Scientist: What are the two sequences?

Colleague: The target is small nuclear ribonucleoprotein E: MSSKQTKQTNLPPINLIFKFLQQSSVVTIWLYEQTQSRIQGKIRGFDEFMNIVIDDAVELSNGKKSELGRILLKGDNITLISSLDV

The starting design is a 91-residue minibinder: SEFERLKQYYLKNILIYLFILSMFEKWFEKRRKEATEESEKLLKKIRKGKKKLRKIRDRYEKGEVSEEAHKELKKMVEEIYDEFVEYLKSQ

Here is the predicted structure of the unmutated complex.
């Protein structure tokens, strides 16, 4: 029987992060020095250096939505990964 | 085979742990000008954790698969995660 998380944080619980990567989930990726934009899409693949291939990628910036298709995000440009923002 | 499937399962888990620790490591590296004694200690722990993960990965690739080693890796990563979360809260 799984337990409920008792604290709220900006970083998702580790089991959820593990699940995102294990199941190739749809995620939100926050970019370094682009604090007003984020990438959403489905994880296609990743490596130990935090490089990620994202399918059906969409950039959300200042209320604008841009479809990017399949992209490679270099680990150095990624600040944080989280669940899809609903 | 069942052994090969189990080996690949553990290797993928190690990859995920390396990814997670790399995320924490890059967070600190991008903020080097804001480094403190506390942040440097945690960064060192993250780097040690990644080194241990790679060492165990090498053993698993050679067929030296151990559930006990994997449980230790899981516990280690969870402890680092907890410390990282507490560090973020203190900022």
């Amino acid at each position: 029987m799984s337990s409920k998380q008792t604290k709220q944080t900006n970083l998702p619980p580790i089991n959820l992060i593990f699940k995102f990567l294990q199941q190739s989930s749809v995620v939100t990726i926050w970019l370094y020095e682009q604090t007003q934009s984020r990438i959403q899409g489905k994880i296609r693949g990743f490596d130990e250096f935090m490089n990620i291939v994202i399918d059906d990628a969409v950039e959300l910036s200042n209320g604008k939505k841009s479809e990017l298709g399949r992209i490679l995000l270099k680990g150095d440009n990624i600040t944080l990964i989280s669940s899809l923002d609903v | 085979s069942e052994f090969e499937r189990l080996k690949q399962y553990y290797l993928k888990n190690i990859l995920i742990y390396l990814f997670i620790l790399s995320m924490f490591e890059k967070w600190f590296e991008k903020r080097r000008k804001e480094a403190t004694e506390e942040s440097e200690k945690l960064l060192k722990k993250i780097r040690k954790g990644k080194k241990k993960l790679r060492k165990i990965r090498d053993r698993y690739e050679k067929g030296e698969v151990s559930e006990e080693a994997h449980k230790e890796l899981k516990k280690m990563v969870e402890e680092i995660y907890d410390e990282f979360v507490e560090y973020l809260k203190s900022q």

All structures and changes in binding discussed here are computed predictions, not observations.

Scientist: What does the site look like?

Colleague: The binder's first helix lies across a hydrophobic patch that includes target Phe18, Leu21, Phe46, Met50 and Ile52, and reaches target Tyr32 and Asp76. Its second helix forms salt bridges with target Glu48, and its third covers target Leu11 to Ile14. Each variant is compared with the parent sequence, meaning the best design so far.

Scientist: What happens with Phe19→Ile and Ser22→Glu in the binder's first helix?

Colleague: They are expected to hurt badly, and the variant cannot be placed reliably. Phe19 nestles among target Leu21, Phe46, Met50 and Ile52, while Ser22 hydrogen-bonds to the backbone of target Glu48. Isoleucine may underfill the patch, and glutamate may be repelled by the acidic loop.

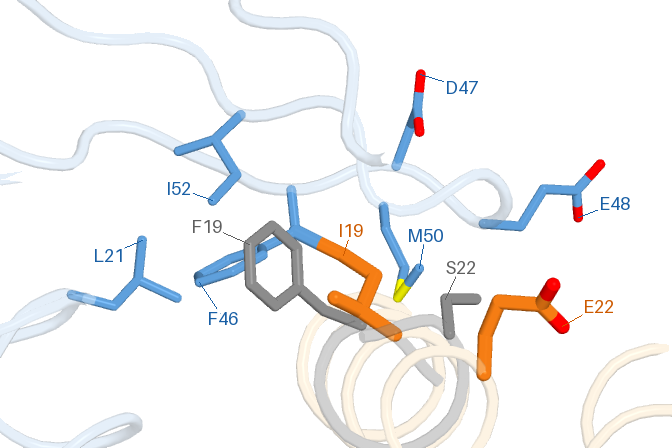
Phe19→Ile and Ser22→Glu near target Phe46, Glu48 and Met50, with old side chains gray, new ones orange and target residues blue. These views use one predicted model apiece and draw its polar contacts as dashes; the text follows the consensus of the predictions, so the two can differ.

Scientist: And Leu15→Phe with Arg54→Ala?

Colleague: A large loss is expected, again without a trustworthy pose. Leu15 rests against target Phe46, Asp47 and Glu48, where a ring might be too bulky. Alanine cannot replace the salt bridge from Arg54, in the second helix, to target Glu48. Either edit could be responsible.

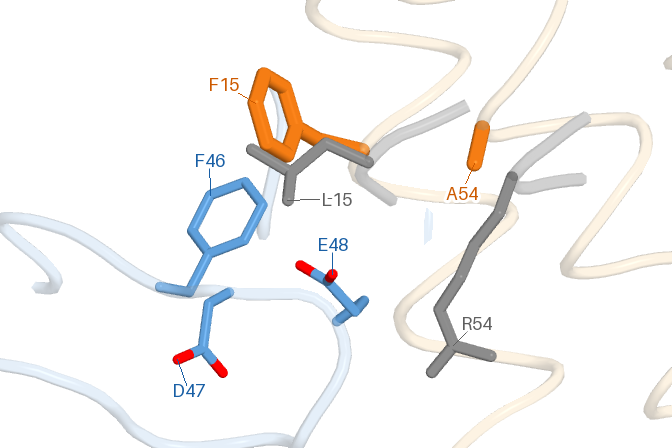
Leu15→Phe and Arg54→Ala beside target Phe46, Asp47 and Glu48.

Scientist: What about Leu15→Ala, Phe19→Val and Tyr81→Lys?

Colleague: The combination is expected to hurt severely, and its position on the target is uncertain. The first two edits shrink side chains over the hydrophobic patch. The third removes a ring that covers target Leu11, Pro13 and Ile14 and hydrogen-bonds to the Pro12 backbone. Too much nonpolar surface is probably lost.

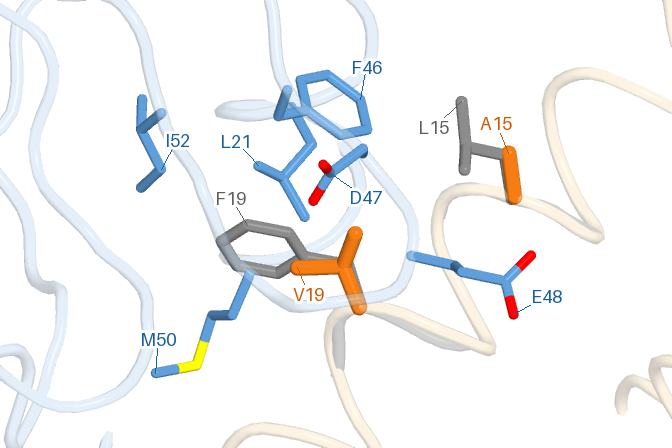
Phe19→Val and Leu15→Ala, overlaid on the earlier design's pose, near target Leu21, Phe46 and Met50.

Scientist: How do Asn13→Thr and Lys30→Arg fare?

Colleague: They are expected to help, and both enter the parent sequence. Thr13 touches target Phe18, as asparagine does. Arg30, late in the first helix, gives up lysine's packing against target Asp76 but keeps the Tyr32 contact and the hydrogen bonds to the Asp76 and Ile78 backbone. It adds one to Gly75, plausibly because its guanidinium group can reach several carbonyls at once. Binder Tyr81 also gains a bond to the target Ile14 backbone. Neither edit can take sole credit.

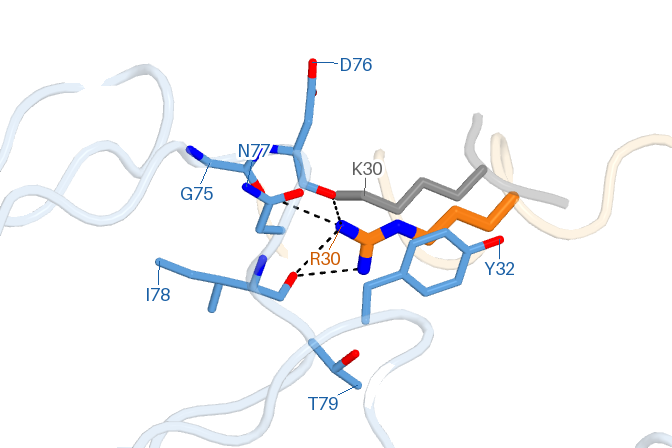
Lys30→Arg beside target Tyr32, Gly75, Asp76 and Ile78.

Scientist: Suppose we take Ile16→Met, Ser22→Ile and Arg30→Ile.

Colleague: That is expected to hurt greatly, with no dependable pose. In the parent sequence, Ile16 fits among target Phe18, Leu21, Gln22 and Phe46, and methionine may fit differently. Isoleucine side chains cannot make the hydrogen bonds that Ser22 and Arg30 offer the target backbone, which may matter more.

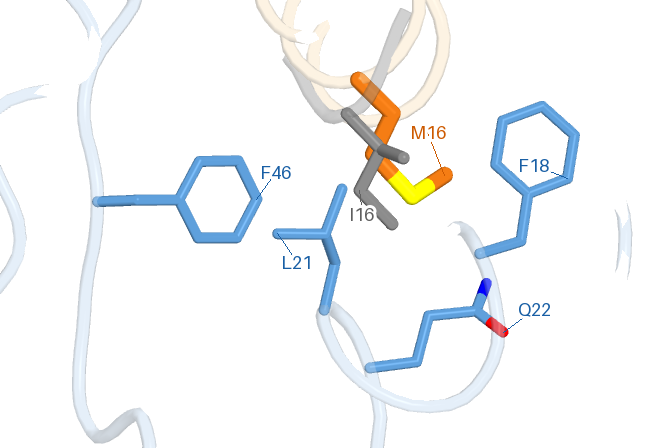
Ile16→Met among target Phe18, Leu21, Gln22 and Phe46.

Scientist: And Ile16→Glu, Met23→Leu and Lys74→Glu?

Colleague: Predicted binding suffers heavily. Glu16 keeps isoleucine's neighbors and even hydrogen-bonds to target Gln22, but burying a charge among hydrophobic residues is probably costly. Leu23 retains target Met50 and loses Leu80, while position 74 makes no lasting contact either way. Binder Lys12, Thr13 and Phe24 also lose contacts, though Ile20 and Leu88 gain some.

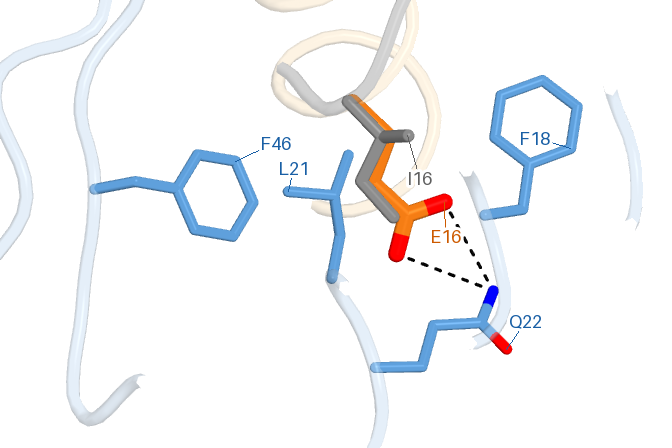
Ile16→Glu with target Phe18, Leu21, Gln22 and Phe46.

Scientist: What do Arg30→Ala and Phe84→Leu do?

Colleague: They are expected to hurt a great deal. Alanine loses arginine's backbone hydrogen bonds and its contact with target Tyr32. In the third helix, Leu84 no longer holds target Leu11 as the ring does. Binder Leu88 picks up that contact, apparently without making up the loss.

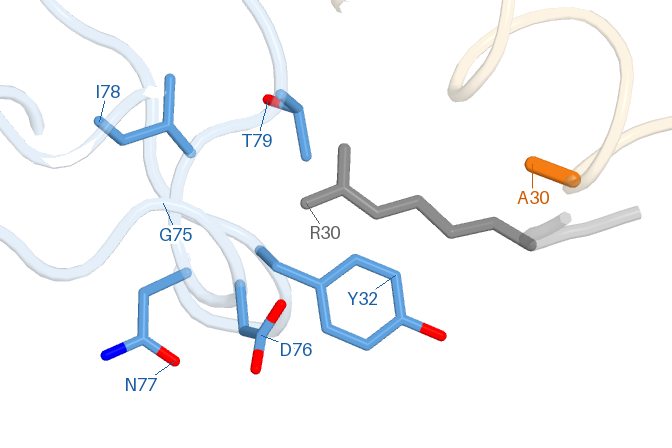
Arg30→Ala near target Tyr32, Gly75, Asp76 and Ile78.

Scientist: How about Ile20→Leu with Arg30→Lys?

Colleague: Conservative as they look, these edits are expected to hurt sharply. Leu20 keeps target Ile17 and adds Ile14. Lys30 still touches target Tyr32, but of the backbone bonds only the one to Asp76 survives. That thinner network may explain the drop, although leucine's shape could contribute.

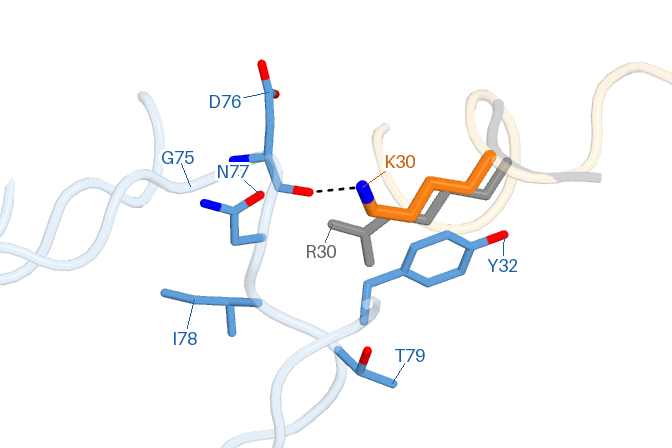
Arg30→Lys facing target Tyr32 and the stretch from Gly75 to Thr79.

Scientist: What follows from Lys26→Asn and Phe84→Ala?

Colleague: A steep decline is expected. Lys26 lies along target Met50 and Gly75 and forms a salt bridge with Asp76, whereas the short, neutral asparagine only hydrogen-bonds to the Gly75 backbone. Ala84 loses target Leu11, and so does binder Tyr81. The lost charge pair and the exposed leucine are both plausible causes.

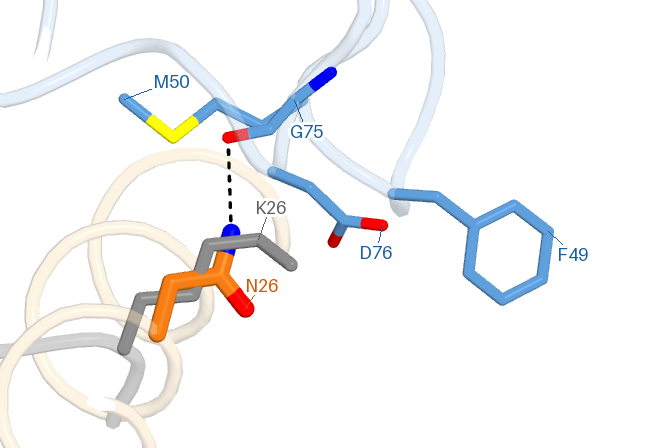
Lys26→Asn near target Met50, Gly75 and Asp76.

Scientist: And Trp27→Thr with Arg30→Ser?

Colleague: This pair is expected to hurt considerably. Neither tryptophan nor threonine at 27 engages the target steadily. Serine can donate a hydrogen bond, but it seems too short to reach arginine's partners, and all those contacts disappear.

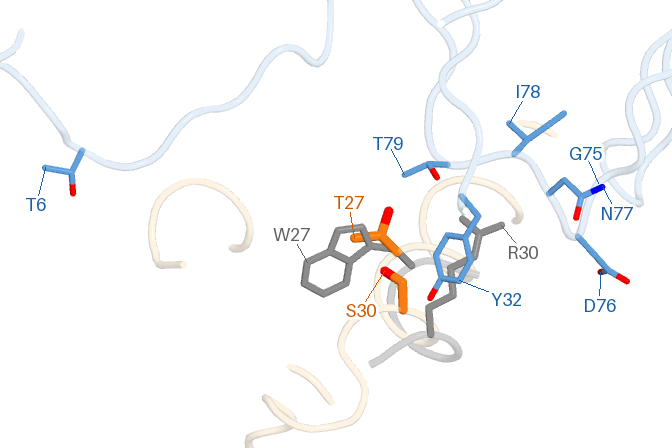
Arg30→Ser and Trp27→Thr near target Tyr32, Asp76 and Ile78.

Scientist: What about Leu15→Val and Glu34→Arg?

Colleague: Little change is expected, so the parent sequence stays. Val15 keeps target Phe46 and Asp47 while letting go of Glu48, suggesting that a somewhat smaller aliphatic side chain suffices. Position 34, in a binder loop, has no stable contact with either charge.

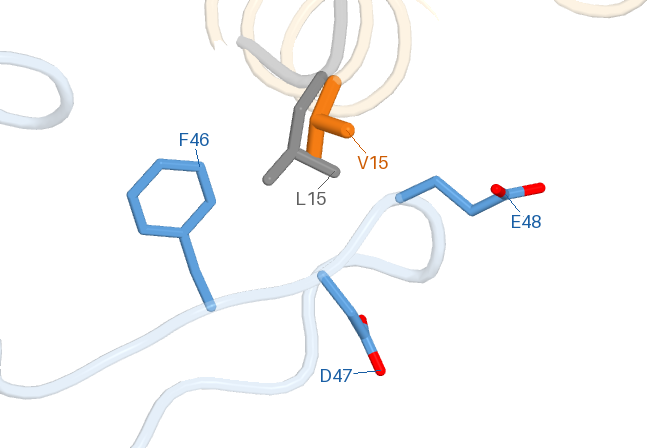
Leu15→Val against target Phe46, Asp47 and Glu48.

Scientist: How does Tyr9→Lys do alongside Arg30→Lys?

Colleague: The variant is expected to hurt. Tyr9, early in the first helix, only grazes target Gln22, and lysine there makes no lasting contact. Lys30 bonds to the target Asp76 and Ile78 backbone but misses Gly75. This fits a preference for arginine, though the edits are not separated.

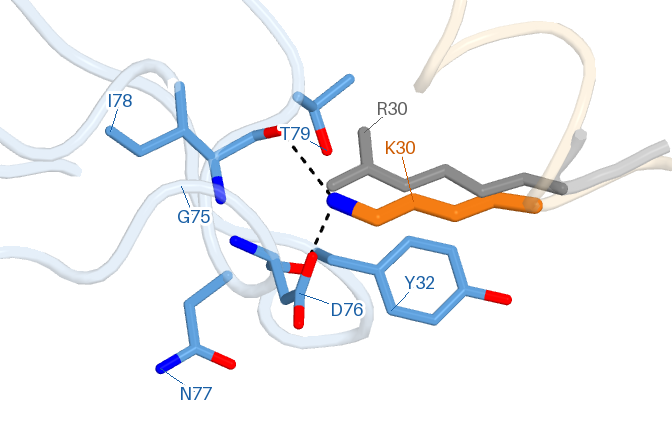
Arg30→Lys with target Tyr32, Gly75, Asp76 and Ile78.

Scientist: And Thr13→Asp, Trp27→Tyr and Arg30→Lys?

Colleague: Together they are expected to hurt substantially. Lys30 again lacks the bond to target Gly75, and Tyr27, like tryptophan, finds no steady partner. Asp13 still touches target Phe18, but a negative charge against that ring may add a penalty.

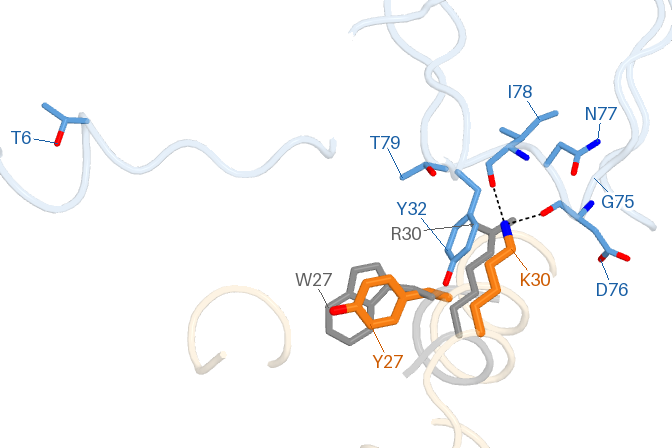
Arg30→Lys and Trp27→Tyr near target Tyr32, Asp76 and Ile78.

Scientist: What happens with Tyr9→Lys, Trp27→Met and Glu68→Lys?

Colleague: These are expected to help, and all three join the parent sequence. Met27 reaches target Leu11, which tryptophan does not, perhaps because its flexible chain adapts better. Binder Leu88 also meets that leucine, and Met23 gains target Ile17. Neither new lysine contacts the target steadily, so methionine is the likeliest contributor, though it is not isolated. The bonds from Arg30 to target Gly75 and from Tyr81 to target Ile14 are lost, so neither seems essential.

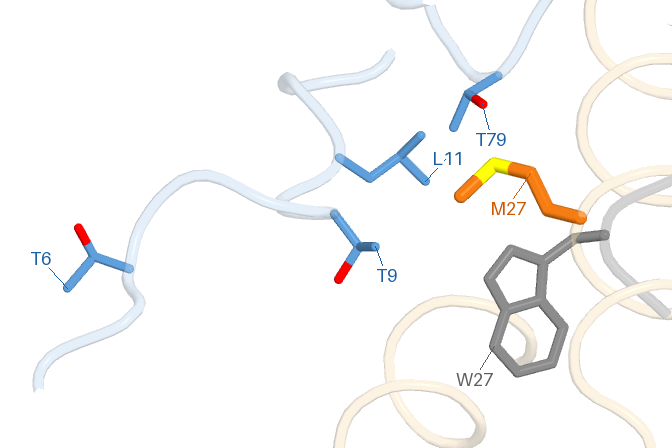
Trp27→Met near target Thr9 and Leu11.

Scientist: What about the binder's Arg32→Glu and Lys44→Glu?

Colleague: The expected effect is roughly neutral, and they are not kept. These positions, in a loop and the second helix, have no persistent target contact before or after, which probably explains why reversing their charges matters so little.

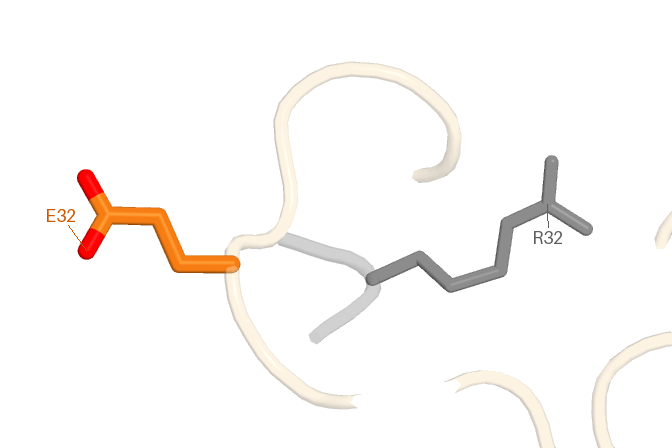
Arg32→Glu, with the old binder overlaid on the new pose and no target residue close enough to draw.

Scientist: And Tyr17→Phe, Leu18→Phe and Arg54→Tyr?

Colleague: That set is expected to hurt. Binder Phe17 still touches target Phe18, and the new ring at binder position 18 still meets target Glu48. Tyr54, however, merely brushes that glutamate, so the lost salt bridge is the most evident explanation.

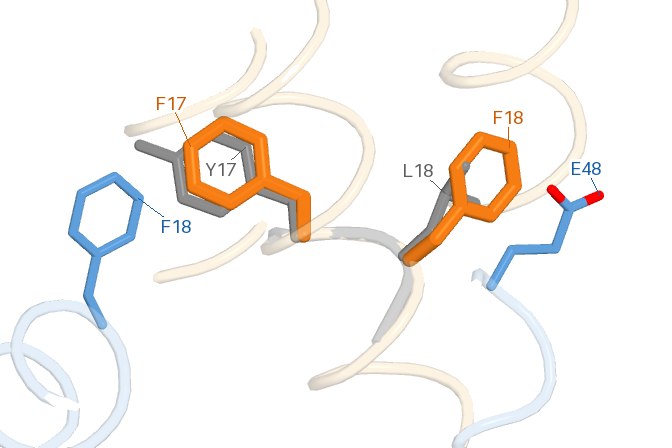
Tyr17→Phe and Leu18→Phe beside target Phe18 and Glu48.

Scientist: How do Phe24→Tyr, Arg30→Gln and Tyr81→His fare?

Colleague: They are expected to hurt markedly. Tyr24 preserves the contact with target Leu11. Gln30 keeps target Tyr32 but loses the backbone bonds to Asp76 and Ile78. His81 retains target Leu11 and Ile14 but loses Pro13 and the bond to Pro12. Weakening both regions probably accounts for the drop.

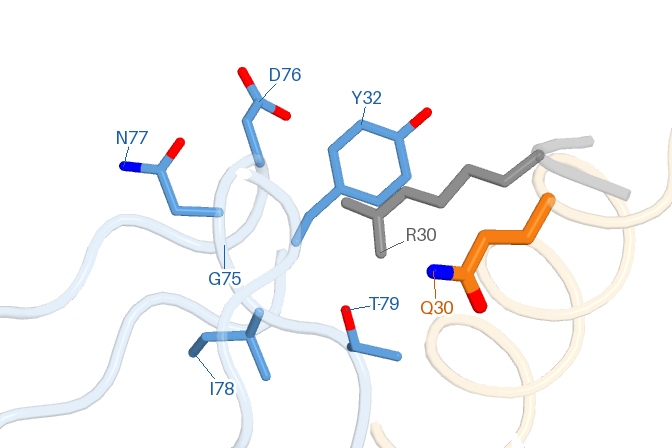
Arg30→Gln near target Tyr32, Asp76 and Ile78.

Scientist: Which design is best overall?

Colleague: The one carrying Tyr9→Lys, Asn13→Thr, Trp27→Met, Lys30→Arg and Glu68→Lys. It has a confidently modelled interface and is predicted to bind far better than the start. Its sequence is: SEFERLKQKYLKTILIYLFILSMFEKMFERRRKEATEESEKLLKKIRKGKKKLRKIRDRYEKGEVSEKAHKELKKMVEEIYDEFVEYLKSQ

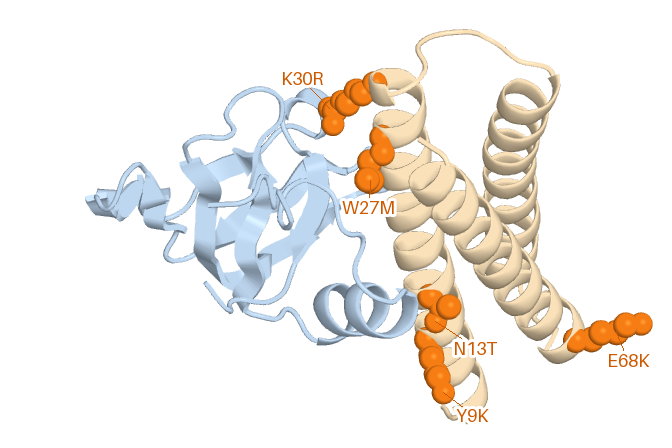
The final complex, with the target pale blue, the binder pale orange and side chains that differ from the start as orange spheres.

Scientist: So what does this target want from a binder?

Colleague: The predictions favor a hydrophobic first-helix face, with Ile16, Phe19, Met23 and leucine or valine at 15, over the target patch around Leu21, Phe46 and Met50. They also favor enclosing target Leu11 with binder Phe24, Met27, Tyr81, Phe84 and Leu88. Around the edge, they prefer long, positive side chains: Lys26 for target Asp76, Arg54 and Arg57 for target Glu48, and Arg30 for the backbone at target Asp76 and Ile78. Small, polar Ser22 suits the target Glu48 backbone.

Every variant combines edits, so individual assignments remain inferences. Still, the predictions argue against replacing Arg30, shrinking the rings at 19, 81 and 84, removing the salt bridges, or placing acidic side chains against the hydrophobic patch.